A tryptophan stands out at this site, set in a run of aromatic residues along one strand of the target, a bacterial GIY-YIG domain-containing protein. We follow a 63-residue minibinder through its variants, comparing each with the parent, the best design so far. None of these binders has been made or tested: all structures and effects on binding are predictions.

Target sequence: MNEAILYILYSPLHKAIKIGISDISGRRFASHRTKGWILIKYWHFFERDKARQVESIVLNTLRQRHGHFLDKADMPQNGYTETFDASKITRRALIRMVNKAIKES

Starting binder: MEDEYTKEFPADTSFEEIIKFAKEAAKRLRASGESSSIPVVEVDVDTSGDPGGRYGVTIRIIQ

The two are predicted to dock like this:
């Protein structure tokens, strides 16, 4: 299956927002939920390479403006380098970035 | 053109079931309109999680 899901999560504990890619099994959402991450929105891509391209565009923009937010000590699970300070980037702004990247790809 | 389809799900609906709905909705929306070469399905999810709450799922095909 060449499908993928691009997702946005929020952590009230860390005041952090993250972006990531998963397969369509949904098991990663259950794992993140047990660590307190709330699913905000996702996109279903029929082509994994497009999802990776979109994620790369958004991550490059975010890292240039903000750097990553959580360290490994804060988030020992995978994905801490794709986290950003939720007080500095809103869910709506991140959603807008993703949608723009989809249209430009 | 109709590029949006909405359904509400119980809060305990599995992710797999939501994906199944999204795929079927995307198939229907592509059949009814001018489809671009690479569709993307956008899903808005409210996961506030209250018992008896609703999952709001809005499906859009982004061209």
């Amino acid at each position: 299956m060449n499908e993928a899901i691009l997702y946005i999560l929020y952590s009230p504990l860390h005041k952090a927002i993250k972006i990531g890619i998963s397969d369509i099994s949904g098991r990663r959402f259950a794992s993140h939920r047990t660590k307190g991450w709330i699913l905000i929105k996702y996109w279903h891509f029929f082509e994994r390479d497009k999802a990776r391209q979109v994620e790369s565009i958004v991550l490059n923009t975010l890292r240039q403006r903000h750097g990553h937010f959580l360290d490994k000590a804060d988030m020992p699970q995978n994905g801490y380098t794709e986290t950003f300070d939720a007080s500095k980037i809103t869910r709506r702004a991140l959603i807008r970035m993703v949608n723009k990247a989809i249209k430009e790809s | 053109m109709e590029d949006e389809y909405t359904k509400e799900f119980p809060a305990d609906t599995s992710f797999e079931e939501i994906i199944k709905f999204a795929k079927e909705a995307a198939k229907r929306l592509r059949a009814s309109g001018e489809s671009s070469s690479i569709p993307v399905v956008e899903v808005d999810v409210d996961t506030s999680g209250d018992p008896g709450g609703r999952y709001g799922v809005t499906i859009r095909i982004i061209q």

## Variant 1: A26S + V45N

The way I see it, A26S + V45N is a non-event for predicted binding. The replacements put polar groups into the binder's first helix and second strand. Neither this variant nor the starting design docks reliably, so there are no contacts to interpret, and the parent stays.

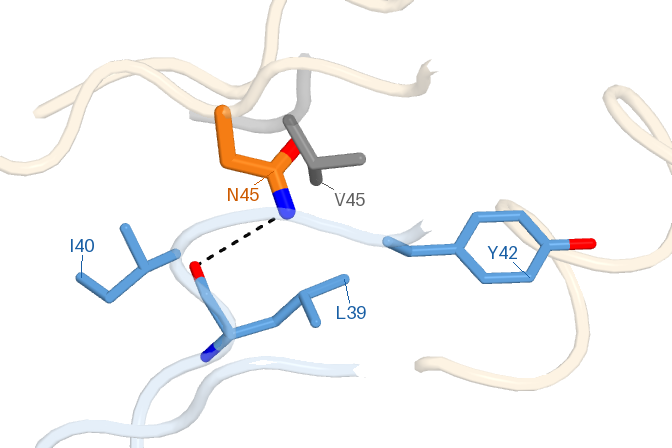
V45N near target Leu39, Ile40 and Tyr42, with the old side chain in gray, the new one in orange and target residues in blue. Dashes in these pictures mark polar contacts in a single prediction; only those that persist from model to model count as bonds in the text.

## Variant 2: I18Y + V45W + T47F

If I18Y + V45W + T47F is made, binding is likely to be comparable. Aromatic rings in the binder's first helix, second strand and a loop add plenty of nonpolar surface, yet the placement on the target remains uncertain. They are not kept.

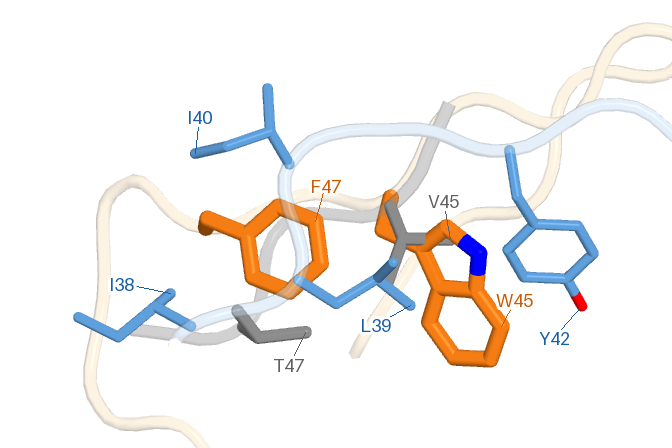
V45W and T47F near target Ile38, Leu39, Ile40 and Tyr42.

## Variant 3: K23V + I59V

K23V + I59V improves predicted affinity for the target. A credible complex now appears, with Val23 of the binder's first helix resting against target Ile24 and His44. A compact nonpolar side chain plausibly suits that patch better than a long, charged lysine. Binder Val59, in the third strand, has no lasting contact with the target, but could act through the fold. Both replacements go forward.

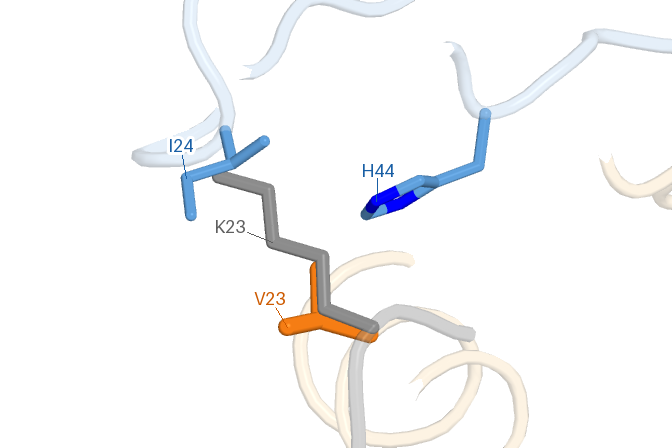
K23V beside target Ile24 and His44, with the old binder overlaid on the new pose.

## Variant 4: F15Y + I62F

I read F15Y + I62F as a gain for predicted binding. In the binder's first helix, Phe15 lies against target Phe29, Arg33, Ile38 and Leu39. Tyrosine keeps all but Ile38 and adds a hydrogen bond to the Leu39 backbone.

Near the binder's end, Ile62 only grazes target Trp43 and Ile102, whereas the broader Phe62 settles on the target helix at Asn99, Ile102 and Lys103. Binder Pro39 loses its contact with target Lys50. Either replacement could explain the gain, and both join the parent.

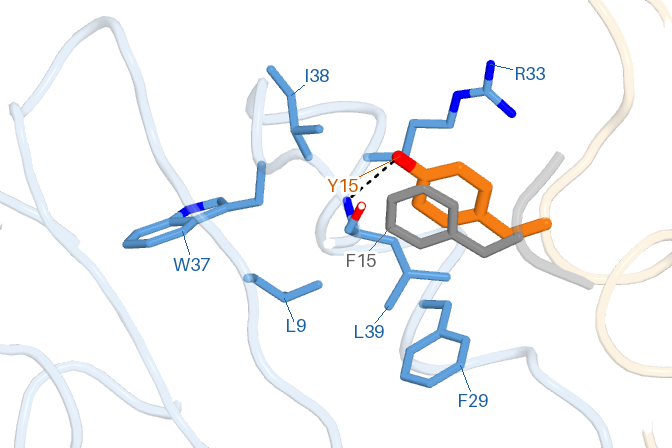
F15Y among target Phe29, Arg33, Trp37, Ile38 and Leu39.

## Variant 5: P39R

With P39R, binding is likely to be about the same. This binder loop position keeps its backbone hydrogen bond to target Phe46. The arginine brings a positive charge near target Lys50, also positive, but any repulsion seems small or offset. The parent keeps proline.

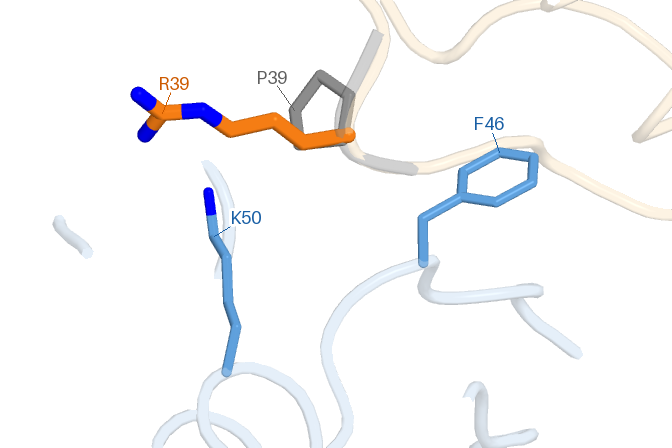
P39R near target Phe46 and Lys50.

## Variant 6: R30K + V40I + F62H

Note that R30K + V40I + F62H greatly weakens predicted affinity. Lysine, like arginine, reaches from the binder's first helix to target Phe46. In the binder's loop, Ile40 retains valine's contacts with target Trp43 and Ile102 but loses Phe45. The smaller, more polar His62 only skims the target helix that phenylalanine covers.

Binder Pro39 also trades its backbone bond to target Phe46 for simple contact, and binder Val41 leaves that ring. With no single culprit established, the set is dropped.

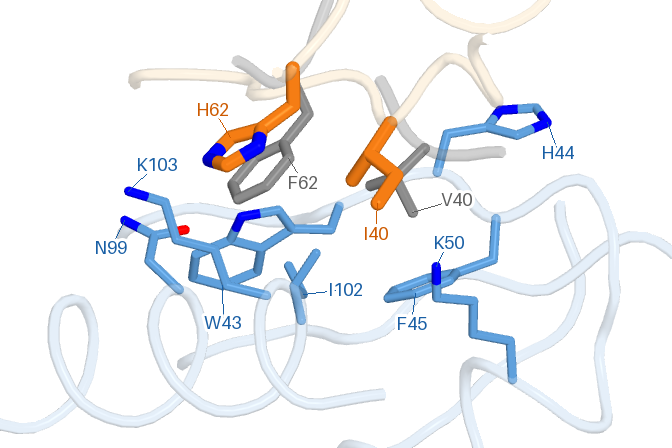
V40I and F62H near target Trp43, Phe45, Asn99, Ile102 and Lys103.

## Variant 7: A26H + D44E

As I see it, A26H + D44E is a large loss for predicted binding. In the parent, helical Ala26 fits against target His44, and Asp44 of the second strand forms a salt bridge with target Lys41. The variant no longer docks reliably. Histidine may crowd a space suited to a methyl group, or the longer glutamate may misplace its charge. Neither is kept.

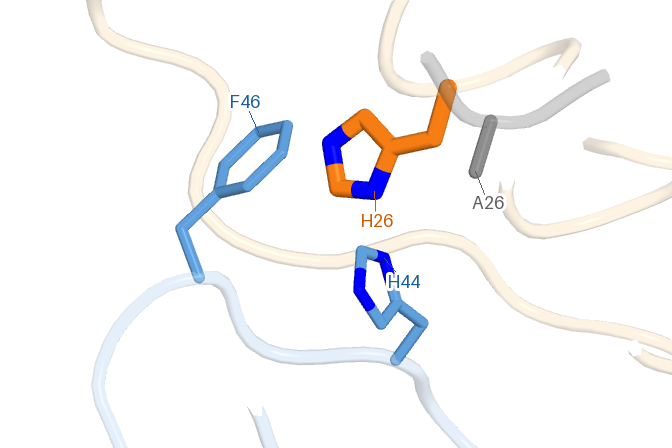
A26H near target His44 and Phe46.

## Variant 8: A22I + Y55E

If we make A22I + Y55E, binding is likely to be poorer. In the binder's first helix, isoleucine turns alanine's glancing touch on target Tyr42 into real packing, but binder Ile19 loses that ring. In the third strand, Tyr55 brushes target Arg33, while glutamate finds no stable partner despite its complementary charge. Binder Phe62 also loses target Asn99, and binder Arg60 moves clear of the like-charged target Lys41. The parent stands.

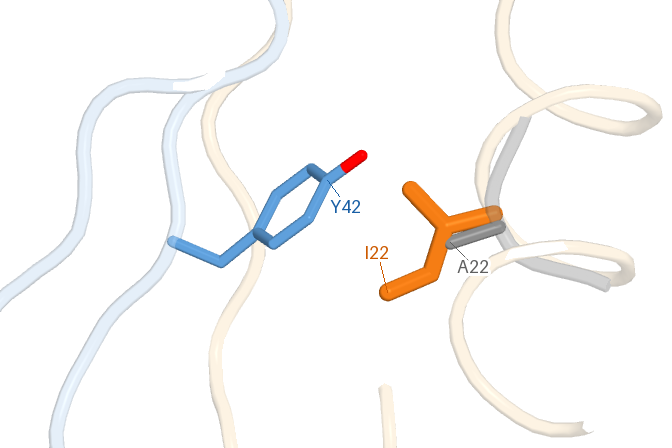
A22I beside target Tyr42.

## Variant 9: K27Y

K27Y improves the predicted affinity. Lys27, in the binder's first helix, hardly reaches target Glu3. Tyrosine hydrogen-bonds to that glutamate and lies against both it and target Phe46. Here the credit belongs to one replacement: a ring with a polar tip apparently serves this mixed surface better than a flexible opposite charge. Tyr27 goes forward.

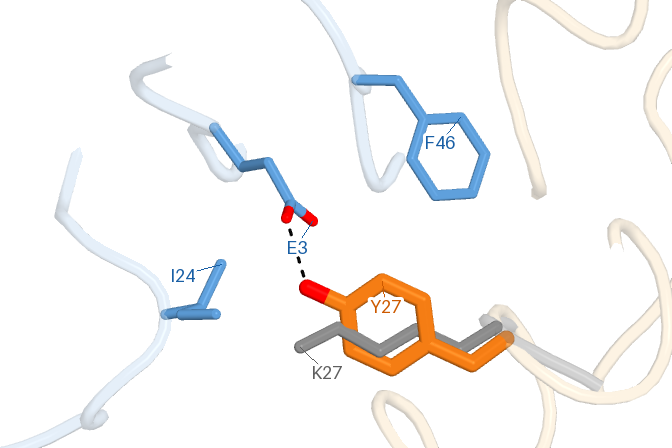
K27Y near target Glu3, Ile24 and Phe46.

## Variant 10: K20A

To my eye, K20A is a non-event for predicted binding. Neither lysine nor alanine at this position in the binder's first helix engages the target consistently, which probably explains the indifference. The parent keeps lysine.

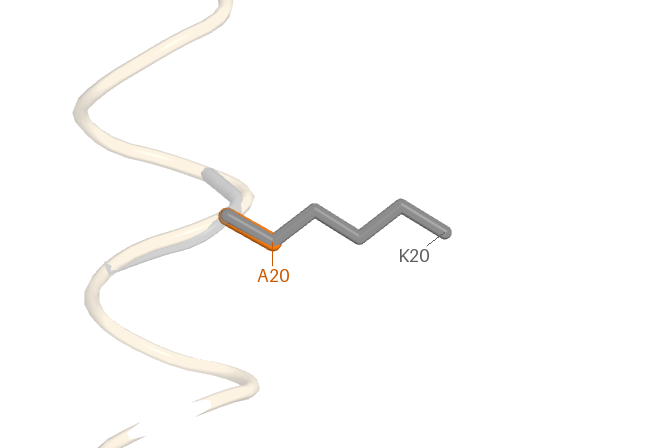
K20A, with no target residue close enough to draw.

## Variant 11: P39R + V43A

With P39R + V43A, binding is likely to be poorer. Binder position 39 retains its backbone bond to target Phe46. Ala43, in the binder's second strand, keeps valine's backbone bond and contact with target Tyr42, and binder Ala22 now meets that ring too.

The contacts do not explain the loss. Since P39R was neutral in an earlier parent, suspicion falls on alanine, which buries less surface and favors strands less than valine. Both are dropped.

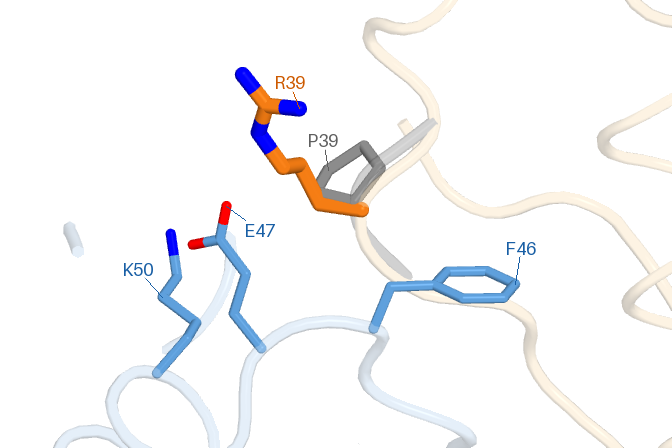
P39R near target Phe46, Glu47 and Lys50.

## Variant 12: V43Y + V45M

V43Y + V45M sharply weakens predicted affinity. In the binder's second strand, Tyr43 preserves valine's interactions with target Tyr42, and Met45 extends valine's reach from target Leu39 to Ile40. Binder Glu42 gains target Trp43. These added contacts give no reason for the loss, though replacing two β-branched residues with larger ones may strain the strand. The parent is unchanged.

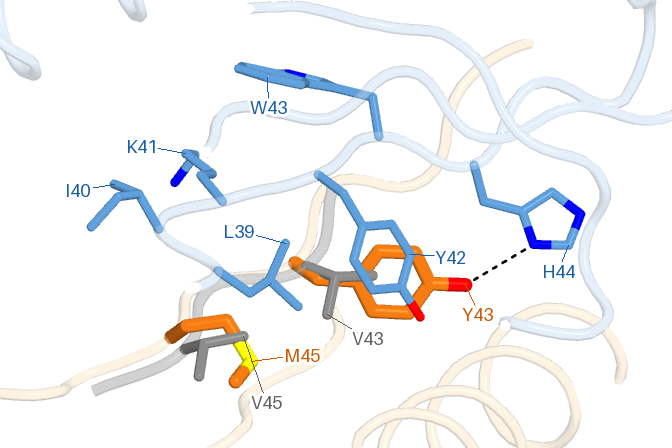
V43Y and V45M along target Leu39 to His44.

## Variant 13: Y15K + V41L

I take Y15K + V41L to be a heavy loss for predicted binding. In this parent, binder Tyr15 contacts target Phe29, Arg33 and Leu39 and hydrogen-bonds to the backbone of Trp37 and Leu39. Lysine retains only the Leu39 contact. Binder Ala11 and Thr13 lose their backbone bonds to target Arg33, and binder Val23 loses target His44.

Leu41, in the second strand, keeps valine's backbone bond to target His44 and its contact with Phe46. That makes removal of the tyrosine the likelier cause. Neither replacement is kept.

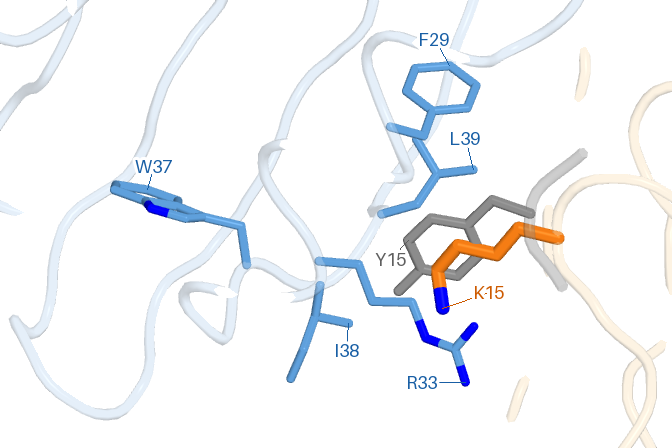
Y15K among target Phe29, Arg33, Trp37, Ile38 and Leu39.

## Variant 14: A11M + I19L + V41T

If A11M + I19L + V41T is made, binding is expected to be poorer. Met11, in a binder loop, loses alanine's backbone bond to target Arg33. Helical Leu19 adds target Ile5 and Ile24 to isoleucine's partners, Phe29 and Tyr42. The more polar Thr41 keeps the strand bond to target His44 but leaves Phe46.

Binder Ala22 gains target Tyr42, while binder Val23 and Val45 lose target His44 and Leu39, respectively. The scattered losses seem to outweigh the gains, and the parent stays.

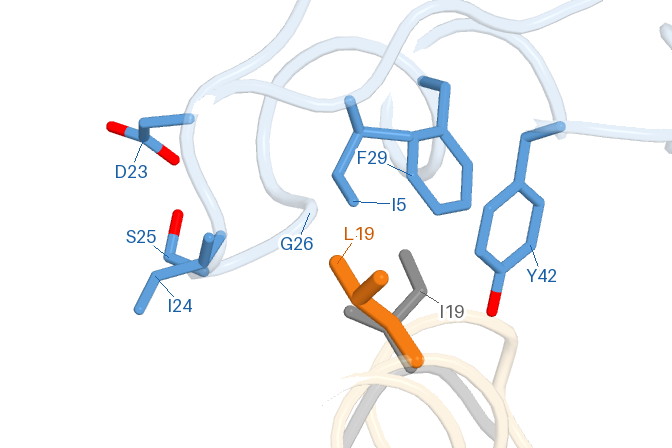
I19L near target Ile5, Ile24, Phe29 and Tyr42.

## Variant 15: A22L + R30K

Note that A22L + R30K greatly weakens predicted affinity. In the binder's first helix, Leu22 meets target Tyr42 more fully than alanine does, and Lys30 still touches target Phe46. Binder Glu42 gains target Lys41 and Trp43.

The contacts again leave the loss unexplained. Leucine may crowd the interface, or lysine may cover Phe46 less well than arginine's flat guanidinium group. Both ideas fit earlier variants, but neither is isolated. The pair is dropped.

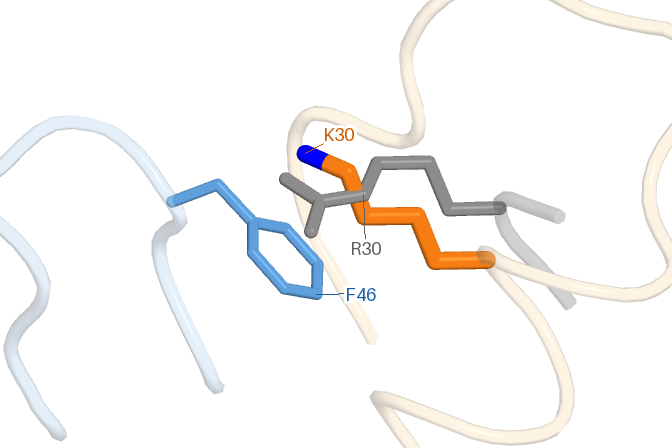
R30K beside target Phe46.

## Variant 16: V40I + V45I + G53T

The way I see it, V40I + V45I + G53T is a gain for predicted binding. Binder Ile40 keeps valine's contacts with target Trp43, Phe45 and Ile102, and binder Ile45 stays on target Leu39. Each adds a carbon while preserving β-branching, perhaps filling space more snugly. Thr53, like the loop glycine it replaces, has no regular target partner.

Binder Ile38 now meets target Phe46 and Glu47. Binder Pro39 exchanges its backbone bond to target Phe46 for packing, and binder Val41 leaves that ring. All three replacements are kept. V40I also appeared in variant 6, so it is evidently not harmful in every setting.

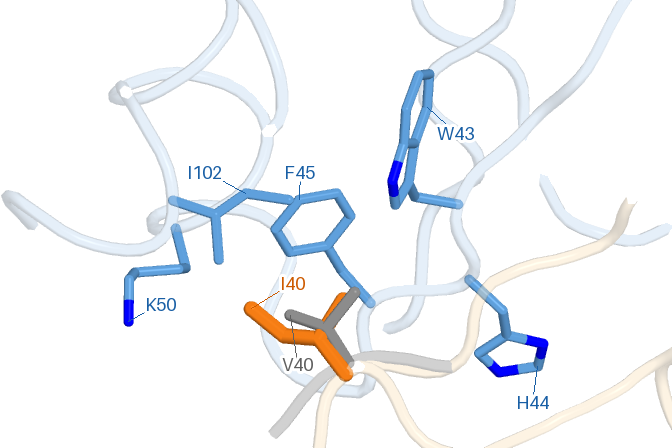
V40I near target Trp43, His44, Phe45, Lys50 and Ile102.

## What the target asks of a binder

Variant 16 is the best design overall. It carries F15Y + K23V + K27Y + V40I + V45I + G53T + I59V + I62F, docks with confidence, and is predicted to bind far better than the starting design.

Final binder: MEDEYTKEFPADTSYEEIIKFAVEAAYRLRASGESSSIPIVEVDIDTSGDPGTRYGVTVRIFQ

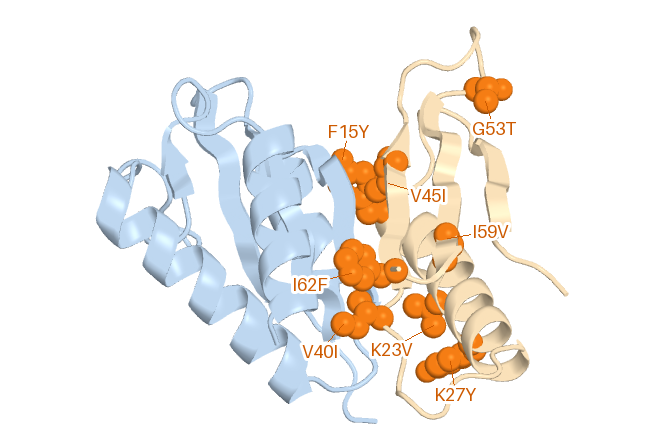
The final complex, with the target in pale blue, the binder in pale orange and side chains changed from the start as orange spheres.

The predictions favor a binder that pairs a strand with the target's aromatic strand. Binder Val41 and Val43 make backbone bonds to target His44 and Tyr42, while binder Glu42 and Asp44 form salt bridges with target Lys41. β-branched nonpolar residues suit binder positions 40, 41, 43 and 45.

Along the binder's first helix, the favored pattern is tyrosine at 15 and 27, each offering a ring and a hydrogen bond, with compact nonpolar residues at 19 and 23 and arginine at 30, over target Phe46. Binder Thr13 and Tyr55 hydrogen-bond to target Arg33, and an aromatic ring at binder position 62 covers the target helix around Ile102.

The predictions discourage enlarging binder Ala22 or Ala26, changing the size of Val43 substantially, swapping Arg30 for lysine, and giving up Tyr15 or Phe62. These cautions come from combined replacements and are therefore provisional. Extra contacts alone are a poor guide, since several variants add them and are still predicted to bind less well.